# Minibinder design against a Thermomonosporaceae putative endonuclease

The target is a putative restriction endonuclease domain-containing protein from Thermomonosporaceae.

Target sequence: MTMVDHVGRMSLPDTAYNMWTRGELDDFVHAPEGHRVEVIEGEIVVSPAPVVAHGNIVHHITRAMERAAFADPSFPWSARQMTNLSLLGIEQGYIPDLVVAEEHVFESAGEAEQMYLVADEIEMVVEVTSKDGAVYDRPPAEGRALRKPSKWSGYARVEIPYYLLVDRSPKIASTRLYSIPDAGTGAYLHSDTWAFGETVRLPEPFGVEIDTRRWTAWKD

Starting 67-residue binder: MDEYEVQIGNYKFQLLDDGELMITDKNKSSDSPNGFIRIKILKYDDDKEREKYAISLFERLAEKVKK

Predicted structure:
């Protein structure tokens, strides 16, 4: 023990989620530039900026959605990065790699100067894994010996219809589209899977193809 | 990274080797949302940068405990 000679009263702030909703949490944890701060099942999770290969995947998905919107004026979906997403009913605050909703949702929130969106208007979320953070993106491991916080479970609990998980782990190296959320169990009841290199075919209501030939797994 | 633990009055400060920083108020229930703060600091490849940040944050939060 090197520095504290005295014990004083530590004033704990509001809950992490409440601080997150007010944009106060980054400063509280002195988050380094480029880091993301999320609240996952009561934990404050500080993540470094992702590597270029991660961002390339996010860009490829965004581009596929935008191509569909350009080709068909009736295609209503927009994919957005850097969007705070509040899972209000379970008091969690995430920053998904992409949020997919009808374009008017983003336009209205922008006009209102909102700091975050809420789950009710979101049709799909996308997460691309990183080595240390991948556990938060995946379904909880089977069994009950050591359950970790899970965004997959959070998304299902707030009934976001689709969760697209791009898992860059070399043991997995695949894209999974989870669907049919069950709020009671916090689980998605259905999934489709494509290996890296296969064309991902998102079903209705999207009807979008995503070329994954250049997607890479991280090195162990 | 190395682990650290210190007791400062009614507070227990822990920094674990996986980047978890936890501050527990021993006067409150472990189930109380105001009884502890849990911060998980993720890394990409450089555990030294994570450790530097984690120790700095640990020290800053510990300074808020003053007489």
């Amino acid at each position: 023990m090197t520095m504290v000679d005295h014990v004083g009263r530590m004033s704990l702030p509001d809950t992490a989620y409440n601080m997150w909703t007010r944009g106060e949490l980054d400063d509280f944890v002195h988050a380094p530039e480029g880091h993301r701060v999320e609240v996952i099942e009561g934990e404050i999770v500080v993540s470094p900026a992702p590597v270029v290969a991660h961002g390339n995947i996010v860009h490829h998905i965004t581009r596929a959605m935008e191509r569909a919107a350009f080709a068909d004026p009736s295609f209503p979906w927009s994919a957005r990065q850097m969007t705070n997403l509040s899972l209000l009913g379970i008091e969690q605050g995430y920053i998904p790699d992409l949020v997919v909703a009808e374009e008017h949702v983003f336009e209205s929130a922008g006009e209102a100067e909102q700091m975050y969106l809420v789950a009710d208007e979101i049709e799909m979320v996308v997460e691309v894994t990183s080595k240390d953070g991948a556990v938060y993106d995946r379904p909880p491991a089977e069994g009950r010996a050591l359950r970790k916080p899970s965004k997959w479970s959070g998304y299902a609990r707030v009934e976001i219809p689709y969760y697209l998980l791009v898992d860059r782990s070399p043991k997995i190296a695949s894209t999974r589209l989870y669907s049919i959320p069950d709020a009671g169990t916090g689980a998605y009841l259905h999934s489709d899977t494509w290996a890296f290199g296969e064309t991902v075919r998102l079903p209705e209501p999207f009807g979008v193809e995503i070329d994954t030939r250049r997607w890479t797994a991280w090195k162990d | 990274m190395d682990e650290y633990e210190v007791q400062i009055g009614n507070y227990k400060f822990q920094l674990l080797d996986d980047g978890e920083l936890m501050i527990t108020d021993k006067n409150k229930s472990s189930d109380s949302p105001n009884g502890f703060i849990r911060i998980k600091i993720l890394k990409y490849d450089d555990d030294k940068e994570r450790e530097k940040y984690a120790i700095s944050l640990f020290e800053r939060l510990a300074e808020k405990v003053k007489k």

The site centers on the target's Glu43–Ser47 strand, with the Met10–Leu12 loop, Phe28–Pro32 and the Lys131–Tyr136 helix nearby. Every binding verdict comes from a predicted interface, so structures and outcomes alike are computed, not measured. Each variant is compared with the template, the best design so far.

## Y11L+Y53A+K66A

Binder strand residue Tyr11 packs against target Met10 and hydrogen-bonds to its backbone. On the binder's helix, Tyr53 bonds to the target's Val29 backbone and rests on Pro32 and Val46, while Lys66 grazes target Val7. This variant shows a large loss in predicted affinity. The binder shifts: Leu11 and Ala66 touch target Met10, but Ala53 holds nothing. Losing both tyrosine hydrogen bonds may contribute, though no swap is isolated.

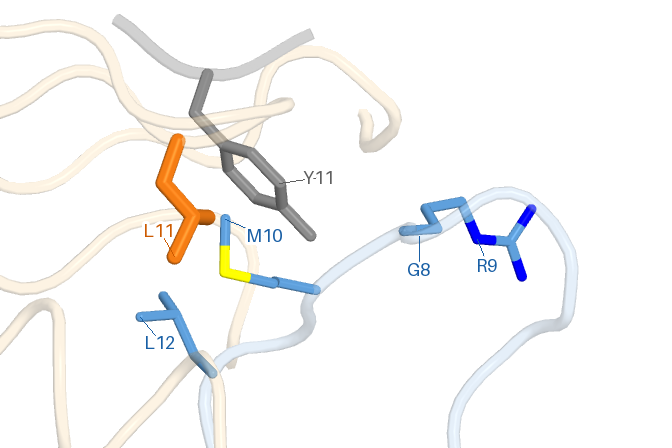
Y11L beside target Met10 and Leu12, with the old side chain gray, the new one orange and target residues blue. The close-ups each come from a single predicted structure, whose polar contacts are dashed; only those that persist from model to model count as bonds in the text.

## K40V+L42N+L61K

Binder Lys40 pairs through its backbone with target Ile44 and Val46. The binder's Leu42, in the following loop, also bonds to Val46 and nestles among target Val45, Val46, Ser47, Asp132 and Tyr136; its helical Leu61 contacts target Phe28. These swaps are expected to leave a much weaker binder. No reliable pose emerges, plausibly because polar groups replace two interface leucines.

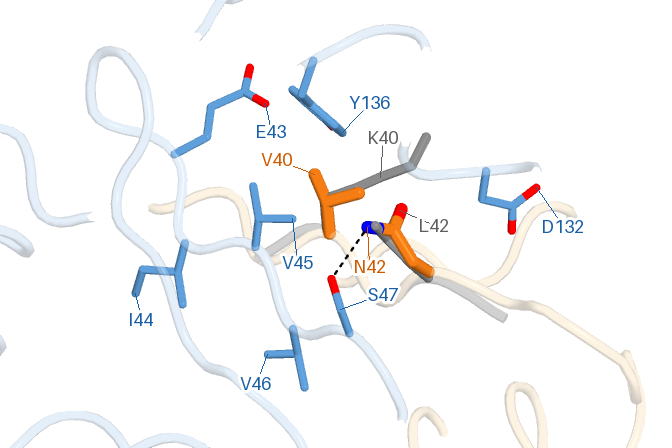
L42N and K40V near target Ile44, Val45, Val46 and Tyr136.

## L42V

Here binder Leu42, lying between the target's strand and helix, changes alone. The modeled complex is strongly destabilized. Val42 keeps the backbone bond but trades target Val45 and Tyr136 for Pro48 and Gly133. A shorter, beta-branched side chain probably fits this pocket poorly despite being hydrophobic.

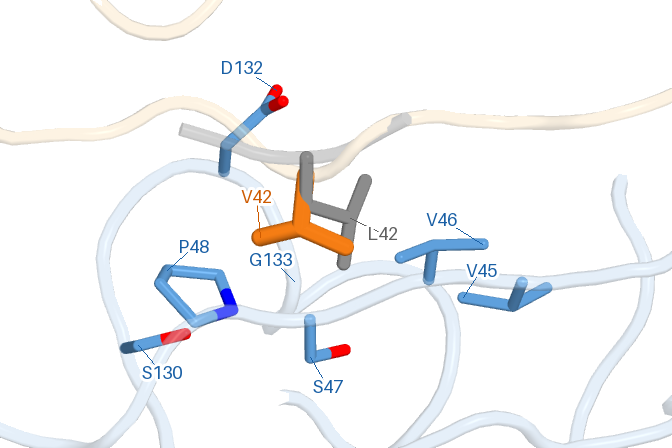
L42V among target Val45, Val46, Pro48 and Asp132.

## P33E+L42M+V65M

Binder loop residue Pro33 has no lasting target contact, Leu42 occupies its pocket, and helical Val65 touches target Gly8 and Met10. The predicted consequence is greatly weakened binding. Met42 keeps most of leucine's neighbors, Met65 meets target Met10 and Leu12, and Glu33 stays unengaged. The binder moves, breaking its Asp45 salt bridge to target Lys131. Methionine's different shape may matter, but the swaps cannot be separated.

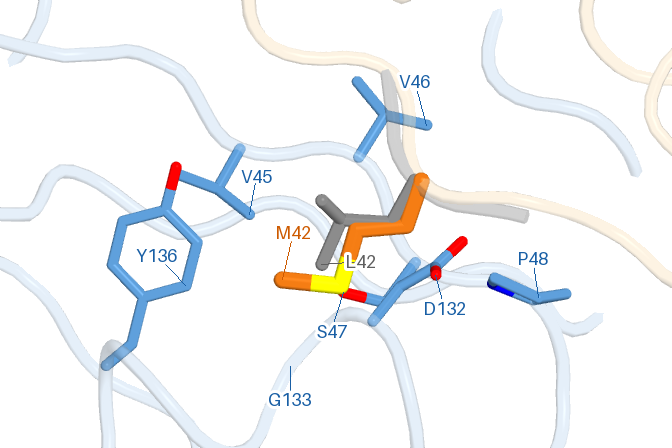
L42M among target Val45, Ser47, Asp132 and Tyr136.

## I23L

Ile23, in the binder's third strand, leans on target Met10. The swap brings a loss in predicted affinity. Leu23 contacts target Leu12 instead, as do binder Tyr11 and Asp25, while binder Tyr44 leaves target Val51. Moving the side-chain branch seems to rearrange packing unfavorably.

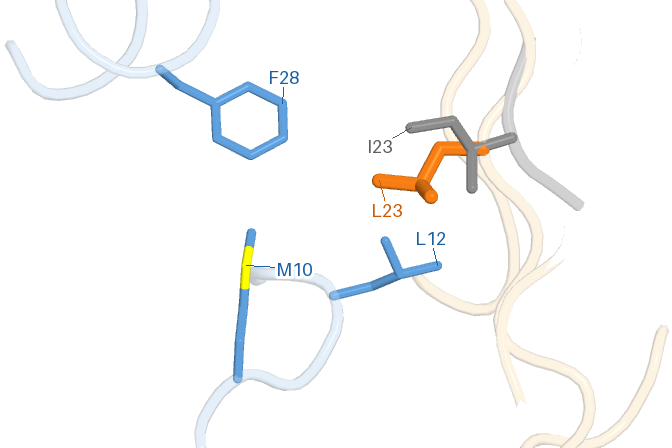
I23L near target Met10, Leu12 and Phe28.

## E20I

Glu20, on the same binder strand, makes no sustained target contact. Swapping in isoleucine is predicted to give a stronger binder, which becomes the template. Ile20 is also unengaged; binder Leu42 loses target Tyr136, binder Val65 loses target Met10, and binder Asp18 approaches the like-charged target Asp132. These contacts do not explain the gain, though isoleucine's preference for strands might support the fold.

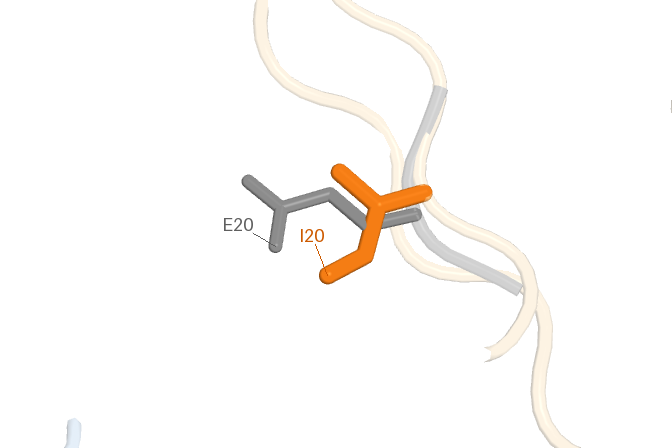
E20I, with no target residue close enough to draw.

## Y53I

Binder Tyr53 spans target Pro32 and Val46 and hydrogen-bonds to the Val29 backbone. With isoleucine modeled there, the complex is destabilized. Only the Pro32 contact survives. As with alanine earlier, the missing ring and hydroxyl probably leave this patch poorly held.

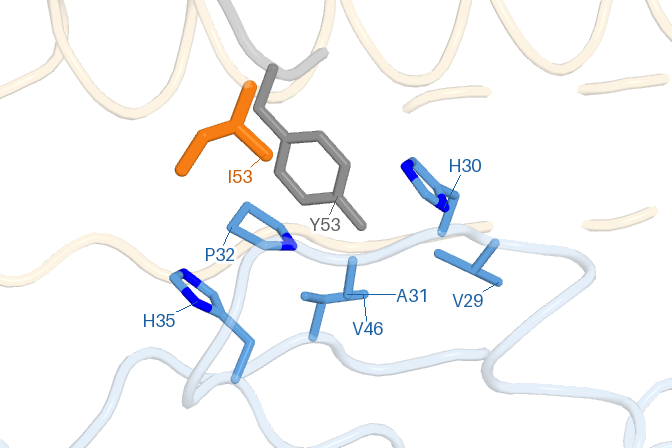
Y53I beside target Val29, Pro32 and Val46.

## K40L+Y44V+L57K

Binder Lys40 pairs with the target strand, loop residue Tyr44 reaches toward target Val51, and helical Leu57 covers target Val29. The computed consequence is severely weakened binding, with no dependable pose. A charge against Val29 is one possible cause. Both variants replacing Lys40 lose their pose, but each also swaps a helix leucine for lysine.

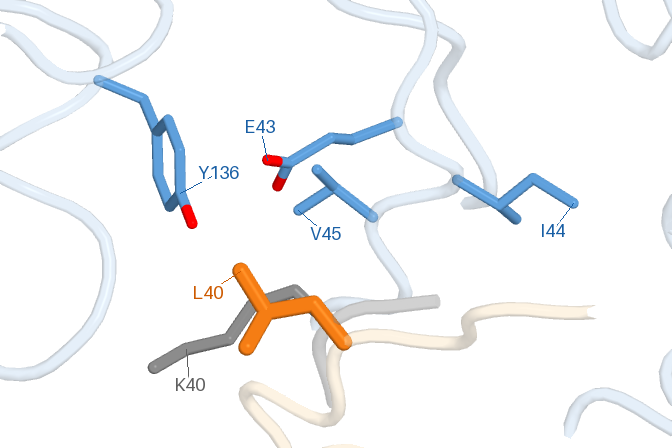
K40L near target Glu43, Ile44, Val45 and Tyr136.

## N34S

Binder loop residue Asn34 brushes target Pro13, Asp14 and Thr15. Predicted affinity is essentially unchanged, and the template stays. Ser34 only skims target Leu12 and Pro13, suggesting that either small polar residue suits this rim.

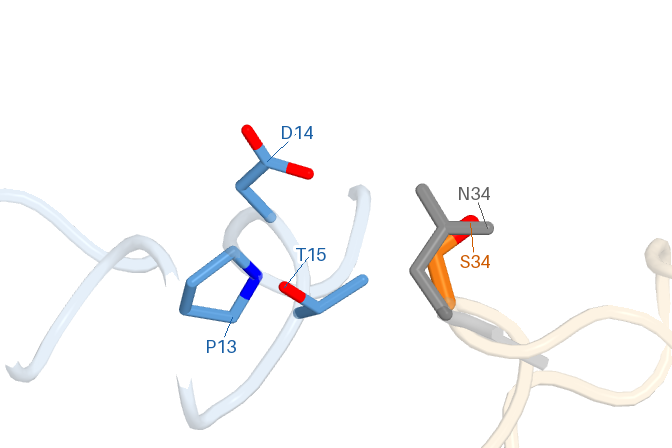
N34S near target Pro13, Asp14 and Thr15.

## K64E

Lys64, late in the binder's helix, has no persistent target partner. Glutamate is expected to make a stronger binder and is carried forward. Glu64 hydrogen-bonds to target His30. That is the likely benefit, since a carboxylate can accept a hydrogen bond from histidine and charged lysine cannot.

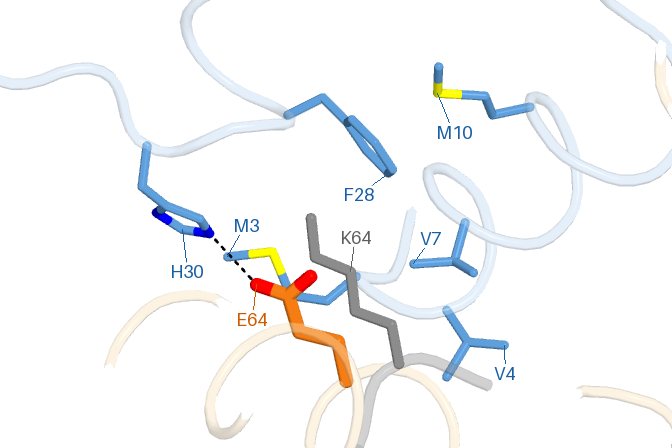
K64E near target Phe28 and His30.

## L61V

Binder Leu61 sits against the ring of target Phe28. Modeling valine there greatly destabilizes the complex. Val61 loses touch with the target and the binder repositions, separating its Asp45 from target Lys131 and its Tyr53 from target Val46. Leucine's reach apparently helps seat the helix.

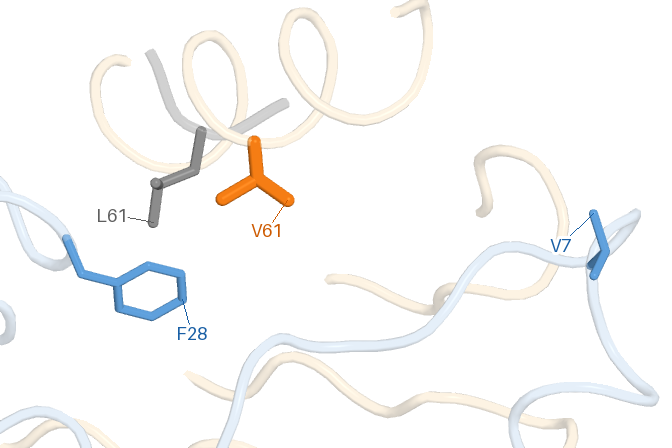
L61V near target Val7 and Phe28.

## Y4K+K52E+V65A

Tyr4 lies in the binder's first strand, Lys52 and Val65 in its helix; none steadily touches the target in this template. The predicted consequence is strengthened binding, so all three join the template. Lys4 and Glu52 remain unengaged, and Ala65 just grazes target Met10. The contacts neither explain the gain nor single out a swap.

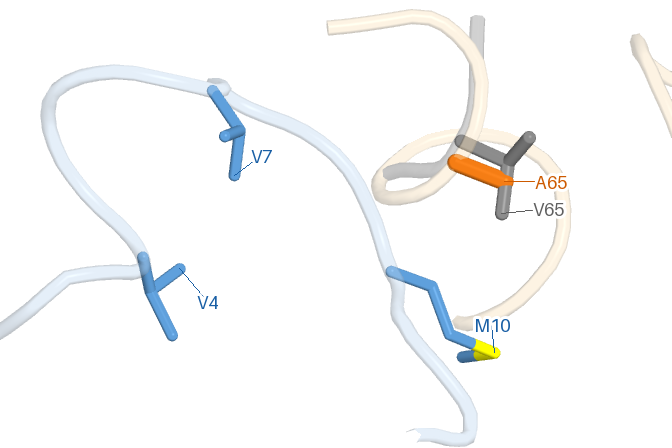
V65A near target Val4, Val7 and Met10.

## R38L+L57V+L61I

Binder strand residue Arg38 forms a salt bridge with target Glu43 and a backbone bond with Ile44. Binder Leu57 contacts target Val29 and His30, and binder Leu61 meets target Phe28. The variant loses predicted affinity. Leu38 retains the backbone bond without the salt bridge, and Ile61 still reaches Phe28. Both Val57 and binder Glu64 lack contact with His30. Any of these losses could contribute.

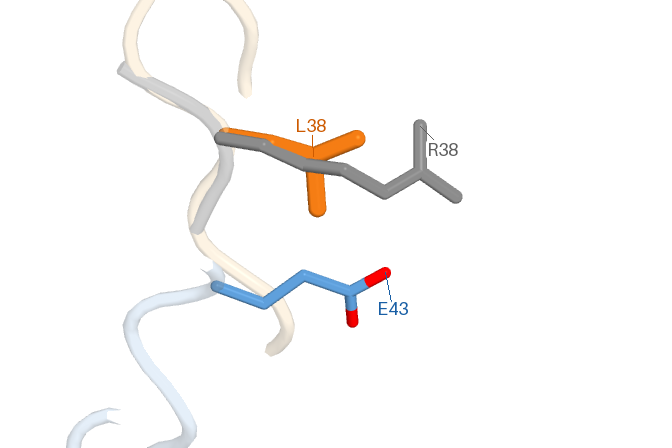
R38L beside target Glu43.

## N10Q

Asn10, in a binder loop, has no regular target contact. Glutamine is predicted to leave about as good a binder and is not kept. Gln10 finds no partner either, so the longer amide apparently adds little.

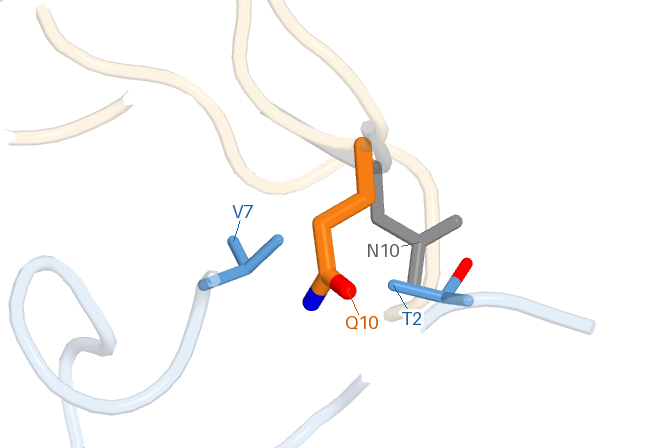
N10Q near target Thr2 and Val7.

## D18G

Binder loop residue Asp18 makes no stable target contact. With glycine, the modeled complex is largely unaffected, and the template stands. Gly18 is likewise unengaged, suggesting that the earlier approach to target Asp132 costs little.

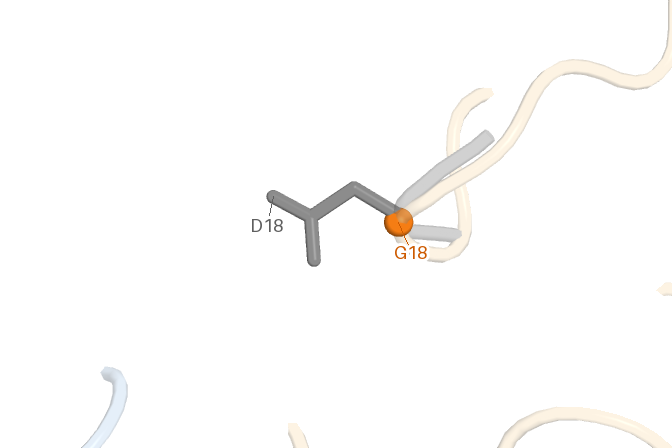
D18G, with no target residue within drawing range.

## The resulting design

The best design carries Y4K+E20I+K52E+K64E+V65A. It is predicted to bind far better than the start, with a confidently modeled interface.

Final sequence: MDEKEVQIGNYKFQLLDDGILMITDKNKSSDSPNGFIRIKILKYDDDKEREEYAISLFERLAEEAKK

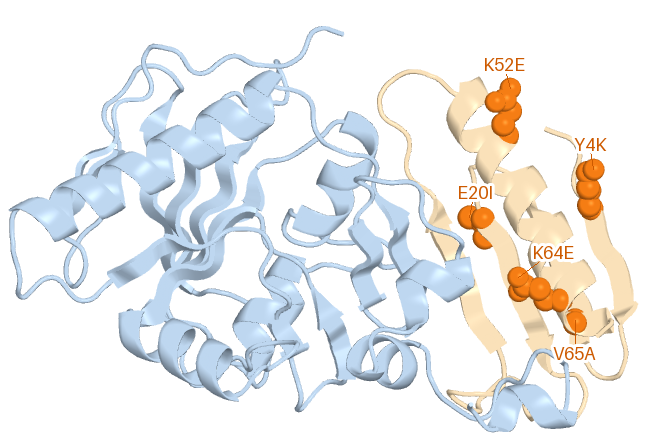
The final complex, target pale blue and binder pale orange, with changed side chains as orange spheres.

## What this target wants

The predictions favor a binder strand whose Arg38, Lys40 and Leu42 pair through their backbones with target Ile44 and Val46. Single swaps support leucine at binder position 42 for the pocket beside target Val45, tyrosine at 53 for target Val29 and Pro32, leucine at 61 for target Phe28, and glutamate at 64 for target His30. Isoleucine is preferred at binder positions 20 and 23, apparently indirectly at 20.

Less directly supported are binder Tyr11 against the target's Met10–Leu12 loop, binder Leu57 over target Val29, and salt bridges from binder Arg38, Asp45 and Arg50 to target Glu43, Lys131 and Asp132, respectively. Binder positions 10, 18 and 34 tolerate the swaps tried. The models argue against shortening side chains at binder positions 42, 53 and 61 and, more tentatively, against polar or charged replacements for the interface leucines.